The starting design was a helical minibinder of 94 residues, modelled against a bacterial PIN domain nuclease.

Target sequence: MIYLTDTNVLLGAVYRADARYSSVQVAVHKLWASGHELQTTFQNFAEFWNVSTRPANRNGFGNTSAQTDTSLRYIESLFPLLPDSPDVYPVWRQLVAKYKVLGVQVHDARLVAAMIAHNVKHILTFNVTDFQRYTDEGIEVVNPATV

Starting design: GETLKETLERLQNEVKALADKPDADKLAAIGKELKDATAKFGPDADKKTYDLLFEAFQAQQDLFLDFVELGADELIDEFEKFNKVFKDVLKKLN

Computed backbone of the complex, before any changes:
Amino acid sequence: MIYLTDTNVLLGAVYRADARYSSVQVAVHKLWASGHELQTTFQNFAEFWNVSTRPANRNGFGNTSAQTDTSLRYIESLFPLLPDSPDVYPVWRQLVAKYKVLGVQVHDARLVAAMIAHNVKHILTFNVTDFQRYTDEGIEVVNPATV
Amino acid sequence: GETLKETLERLQNEVKALADKPDADKLAAIGKELKDATAKFGPDADKKTYDLLFEAFQAQQDLFLDFVELGADELIDEFEKFNKVFKDVLKKLN
Repeated sequence: MIYLTDTNVLLGAVYRADARYSSVQVAVHKLWASGHELQTTFQNFAEFWNVSTRPANRNGFGNTSAQTDTSLRYIESLFPLLPDSPDVYPVWRQLVAKYKVLGVQVHDARLVAAMIAHNVKHILTFNVTDFQRYTDEGIEVVNPATV
Repeated sequence: GETLKETLERLQNEVKALADKPDADKLAAIGKELKDATAKFGPDADKKTYDLLFEAFQAQQDLFLDFVELGADELIDEFEKFNKVFKDVLKKLN
């Protein structure tokens, strides 16, 4: 099965000081051992870059662009990119209307739209509550800590 | 000769030794030897073999992340090759 790997999992996969690092290592180990594929999206890489370069006192990692580029190359080698699809926008447009999505919630809805467009059924994320309402769309929300 | 377990443990130690002196050619050679050694597995390889492969992967990951923290990235291309070998081996074990 293909799992969409959310940004918080990507961050936990590369930053060893992050509290989520060990949970991510175990989850990746178990999912790969079971023959699953872990993929991600352009949106997740863009968010990874944003958080990685954001100052530490503003909930970022305070890395330079050079450090972030190296870390992203590492993440790219582990988590292949789902390609962009013209089907994402129409699905997203229906989701935001159906679920009355507000503010920054639009970004989670866009990830779900990408999953639907690519027939990806599983999302690996620590933000379980933010995706729970989308289980009616046939997706399963998987917390790395429970793998 | 060496058992597969002994080979994987030796390769893991060789990866860890690169932390003191990075060497892209040695990392490439370790990746090739890992691929060759695991090509002898049938589809019935056990969980212990997978766990040893994952530990070798984590050792290379730790080495790479050490270089990222120092601002050195000379091994990234070879690490990408190792990751692809590792993923291919995992597919064969399943």

The binder sat on its third and fourth helices. Its Phe54, Phe57, Phe86 and Leu90 gathered around target Trp32, while its Gln61, Phe64 and Phe79 met target Tyr74. Acidic binder residues formed salt bridges with target Arg16 and Arg73. All structures and binding effects described here were predicted, not measured.

## Variant 1

Swapping binder glutamine 61 to asparagine, alanine 72 to aspartate and phenylalanine 86 to isoleucine made predicted affinity fall sharply. No reliable pose emerged. Gln61 had hydrogen-bonded to target Tyr74 and the Ala13 backbone, a span the shorter asparagine may not cover. Phe86 had rested on target Trp32, while Ala72 had no steady contact. The swaps' separate effects were unresolved.

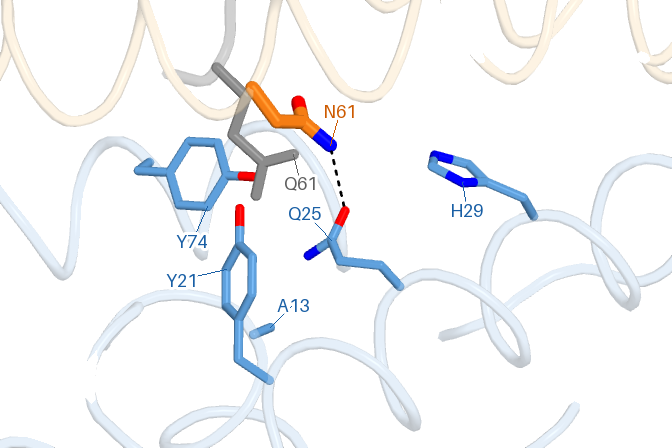
Glutamine 61 to asparagine near target Ala13, Tyr21, Gln25, His29 and Tyr74, with the old side chain gray, the new one orange and target residues blue. Here and below, any dashes link polar atoms that lie close in one sampled model; the discussion ignores those that don't recur across predictions.

## Variant 2

With glutamate 69 to leucine, phenylalanine 86 to lysine and lysine 87 to arginine, the design was expected to be a weaker binder. It could not be placed confidently. Leucine could not keep Glu69's salt bridge to target Arg16, and both other swaps altered residues lying against target Trp32, so either site may have suffered.

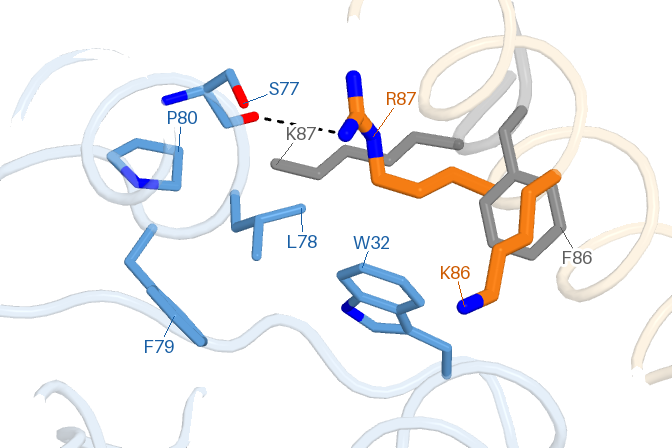
Lysine 87 to arginine and phenylalanine 86 to lysine near target Trp32, Ser77 and Leu78.

## Variant 3

Predicted affinity decreased with phenylalanine 54 to asparagine and asparagine 94 to glutamine. The pose was uncertain. Phe54 had covered target His29 and Trp32, rings that a small polar amide probably suits poorly. Asn94 had hydrogen-bonded to the target Ala33 backbone, a bond that extra length could have disturbed.

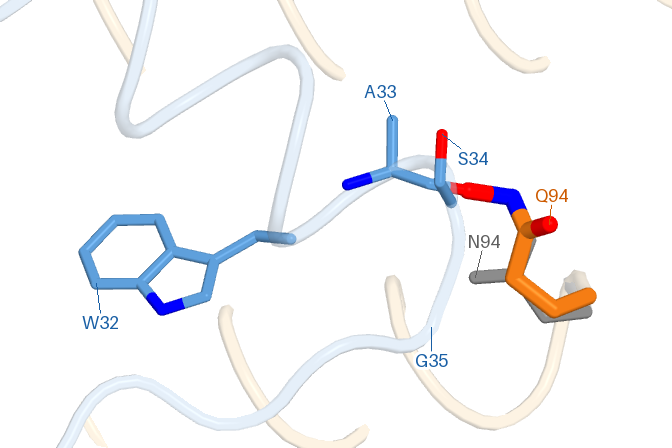
Asparagine 94 to glutamine beside target Trp32, Ala33, Ser34 and Gly35.

## Variant 4

Threonine 38 to isoleucine, alanine 39 to proline and isoleucine 76 to proline together raised predicted affinity greatly. This became the running best.

Positions 38 and 39 had made no steady contact. Now Ile38 nestled against target His29, Trp32 and Ala33, and Pro39 grazed Trp32 and Gly35. Pro76 gave up the isoleucine's contacts with target Thr70 and Arg73.

The binder shifted, trading fourth-helix contacts at Asn83, Lys87 and Leu90 for second-helix ones. Its Asp25 formed a salt bridge with target Arg73, its Ala28 met target Tyr74 and its Lys32 met target Ser77. Isoleucine plausibly supplied a hydrophobic anchor while proline loosened the fourth helix's hold, but no swap was tested alone.

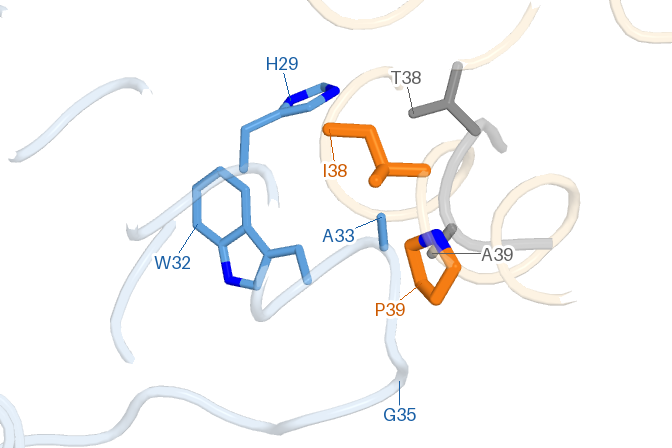
Threonine 38 to isoleucine and alanine 39 to proline near target His29, Trp32, Ala33 and Gly35, with the old binder laid onto the new pose.

## Variant 5

Glycine 42 to valine with glutamine 60 to glutamate was inferior by the score. Val42 only brushed target Ala33, as glycine had, and Glu60 lost a faint contact with target Tyr74. Despite some new contacts elsewhere, binder Gln61 lost its hydrogen bond to the target Ala13 backbone, which may have contributed.

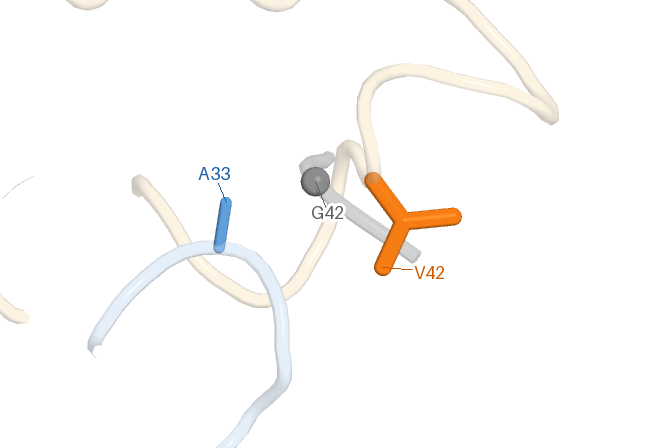
Glycine 42 to valine beside target Ala33.

## Variant 6

Predicted affinity fell steeply after proline 43 to tryptophan and glutamine 61 to methionine. In the running best, Gln61 hydrogen-bonded to target Tyr21, Gln25, Tyr74 and the Ala13 backbone. Methionine still lay against Tyr74 but had no amide to sustain that network, a likely cost. Trp43 lost the proline's light touch on target Ala33, and the binder moved, shedding second-helix contacts.

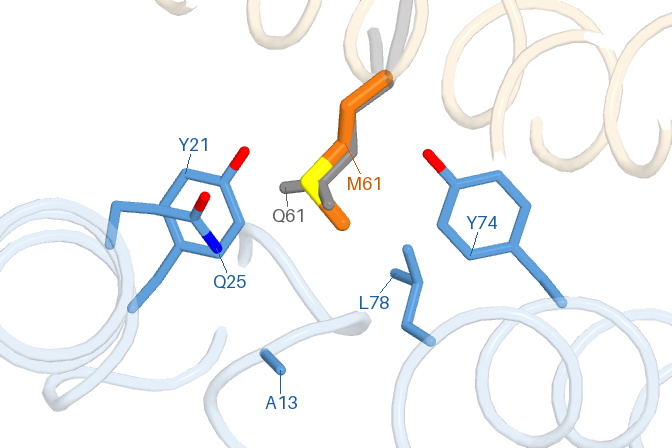
Glutamine 61 to methionine among target Ala13, Tyr21, Gln25, Tyr74 and Leu78.

## Variant 7

Leucine 8 to phenylalanine and proline 43 to lysine gave a design expected to be a stronger binder, and both were carried forward. Their own contacts did not explain this, since position 8 stayed off the target and Lys43 merely skimmed target Ala33, like the proline. Elsewhere, the binder's Asp62 backbone gained a hydrogen bond to target Arg16, and its Phe64 reached target Ser71.

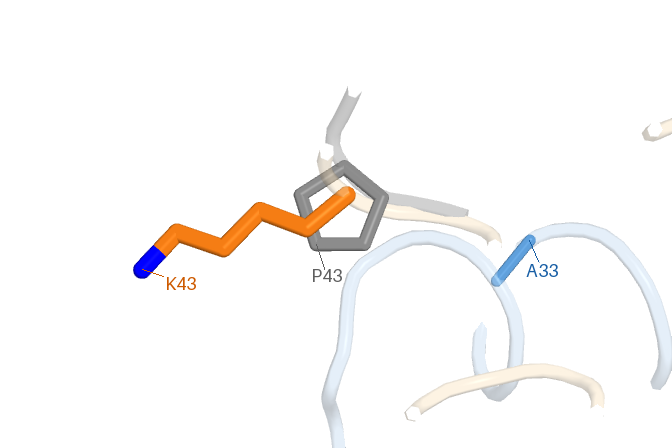
Proline 43 to lysine beside target Ala33.

## Variant 8

The combination of threonine 49 to valine, aspartate 62 to asparagine and glutamate 80 to lysine was far inferior by the score. Asn62 kept the backbone bond to target Arg16 and added a side-chain one. Positions 49 and 80 had no steady contact before or after, yet the pose moved and binder Asp25, Ala28 and Lys32 lost their partners. The charge reversal at position 80 may have acted indirectly.

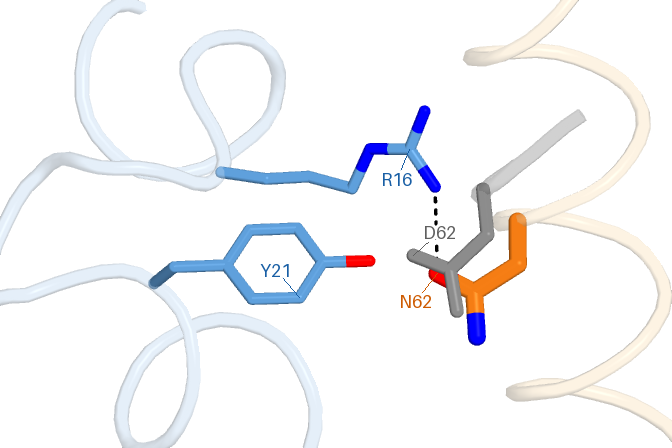
Aspartate 62 to asparagine near target Arg16 and Tyr21.

## Variant 9

Isoleucine 38 to threonine, lysine 43 to proline and glutamine 61 to asparagine brought a large decrease in predicted affinity. No dependable pose was found. The first two undid retained swaps, including the hydrophobic side chain against target Trp32. The third shortened the residue at the centre of the hydrogen-bond network. Every variant replacing Gln61 fared much worse, though each carried other swaps.

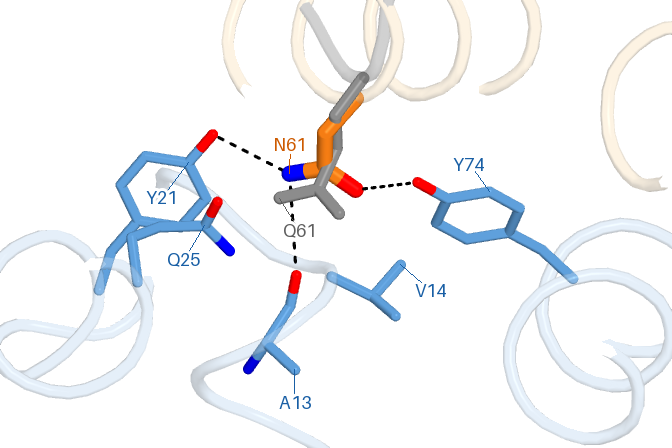
Glutamine 61 to asparagine among target Ala13, Val14, Tyr21, Gln25 and Tyr74.

## Variant 10

After leucine 53 to tyrosine, glutamine 58 to methionine and leucine 65 to methionine, the design was expected to be a much weaker binder. Tyr53 lost a marginal contact with target His29. Met58 stayed against target Gln25 but lacked the glutamine's hydrogen bond. Met65 kept target Val14 and Arg16 while exchanging Tyr21 for Tyr15. These changes may together have unseated the binder, which shifted and lost second-helix contacts.

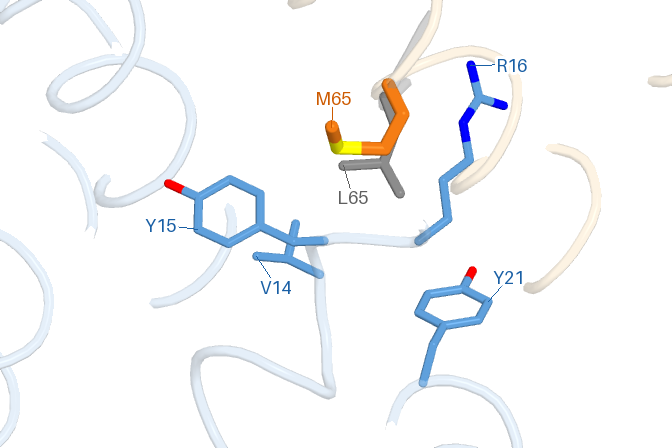
Leucine 65 to methionine near target Val14, Tyr15, Arg16 and Tyr21.

## Variant 11

Predicted affinity rose with glycine 31 to alanine, aspartate 62 to asparagine and leucine 75 to phenylalanine, making this the running best. Gly31 had hardly reached target Leu78, whereas alanine, which also favors a helix, settled against target Tyr74. Asn62 bonded to target Arg16 through its side chain instead of its backbone, and position 75 remained off the target. Binder Ala28 left Tyr74 for a backbone hydrogen bond to target Ser77.

Asn62 had also appeared in variant 8, so it evidently did not decide the outcome alone.

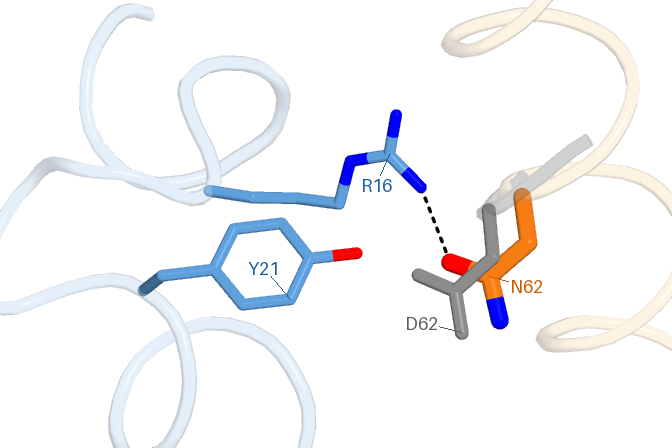
Aspartate 62 to asparagine beside target Arg16 and Tyr21.

## Variant 12

Glycine 1 to proline and alanine 19 to leucine left predicted affinity essentially unchanged. Neither position, at the chain's start or in the first helix, steadily touched the target before or after. The running best stood.

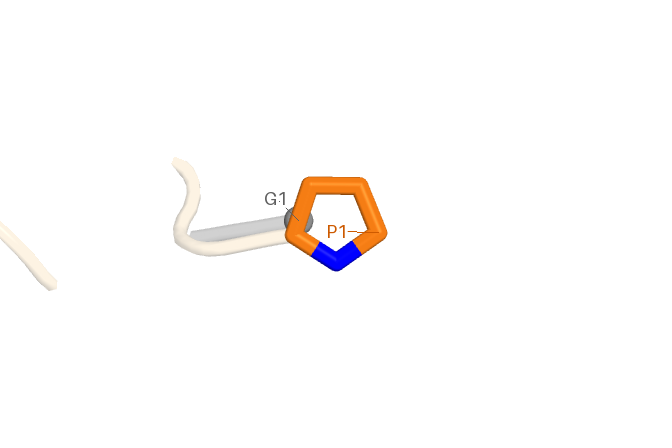
Glycine 1 to proline, with no target residue close enough to draw.

## Variant 13

With threonine 7 to valine, alanine 19 to leucine and aspartate 51 to glutamate, the design was about level by the score and was not kept. None of these positions made steady contact, with either side chain. Asp51 had bonded to target His29 in the starting design but no longer did in the running best.

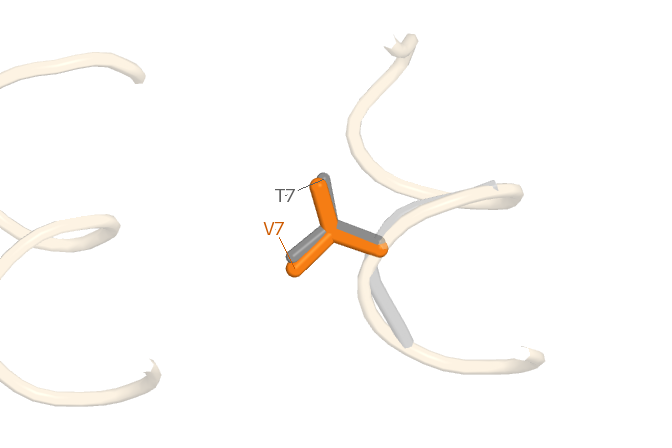
Threonine 7 to valine, with no target residue within drawing range.

## Variant 14

Alanine 24 to glycine and phenylalanine 64 to leucine lowered predicted affinity substantially. Phe64 had spanned target Thr70 and Tyr74, but the smaller leucine reached only Tyr74. Position 24 likewise lost its slight contact with Thr70, still grazing target Arg73. Thinner coverage of this patch and a more flexible second helix were both plausible causes.

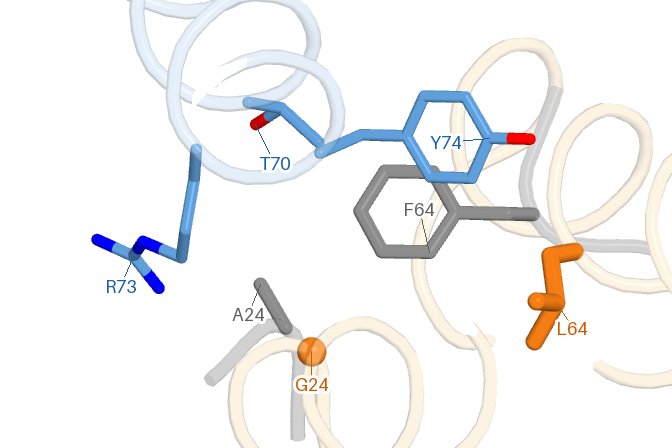
Phenylalanine 64 to leucine and alanine 24 to glycine near target Thr70, Arg73 and Tyr74.

## Variant 15

Glycine 1 to proline, glutamate 33 to lysine and glutamate 80 to lysine produced a steep fall in predicted affinity. None of the original residues had steady contact, and afterwards only Lys80 brushed the target, at Ser77. The pose nevertheless shifted, breaking the interactions of binder Asp25, Ala28 and Ala31. Pro1 had been tolerated in variant 12, so the charge reversals were likelier causes, perhaps through repulsion from target arginines.

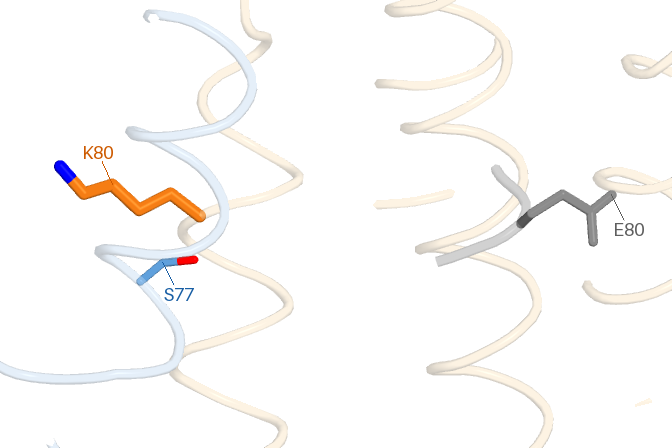
Glutamate 80 to lysine near target Ser77, with the old binder laid onto the new pose.

## The final design

The best design overall was variant 11, which also carried the swaps from variants 4 and 7. It was expected to be a far stronger binder than the start, with a confidently predicted interface on its second and third helices.

Final sequence: GETLKETFERLQNEVKALADKPDADKLAAIAKELKDAIPKFGKDADKKTYDLLFEAFQAQQNLFLDFVELGADEFPDEFEKFNKVFKDVLKKLN

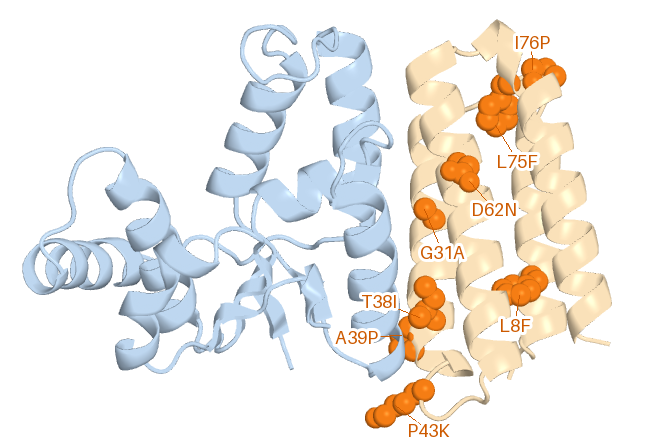
The final complex, with the target pale blue, the binder pale orange and side chains that differ from the start as orange spheres.

## What the target wants

The predictions favored glutamine at binder position 61, long and polar enough to link target Ala13, Tyr21, Gln25 and Tyr74. Around it, they favored hydrophobic cover: binder Ile38, Tyr50, Phe54 and Phe57 over the target's His29 and Trp32 patch, Phe64 across target Thr70 and Tyr74, and Leu65 against target Val14 and Tyr21. A small alanine at position 31 also fitted against Tyr74. The target's arginines took polar partners, with binder Asp25 facing Arg73 and binder Asn62, Asp66 and Glu69 facing Arg16.

Because swaps always came in groups, the cautions are inferences. The predictions argued against shortening Gln61 or removing its amide, shrinking Phe54 or Phe64, and turning Glu80 into lysine. They also disfavored the variants that pulled the second helix away from target Arg73, Tyr74 and Ser77, even when new contacts formed elsewhere.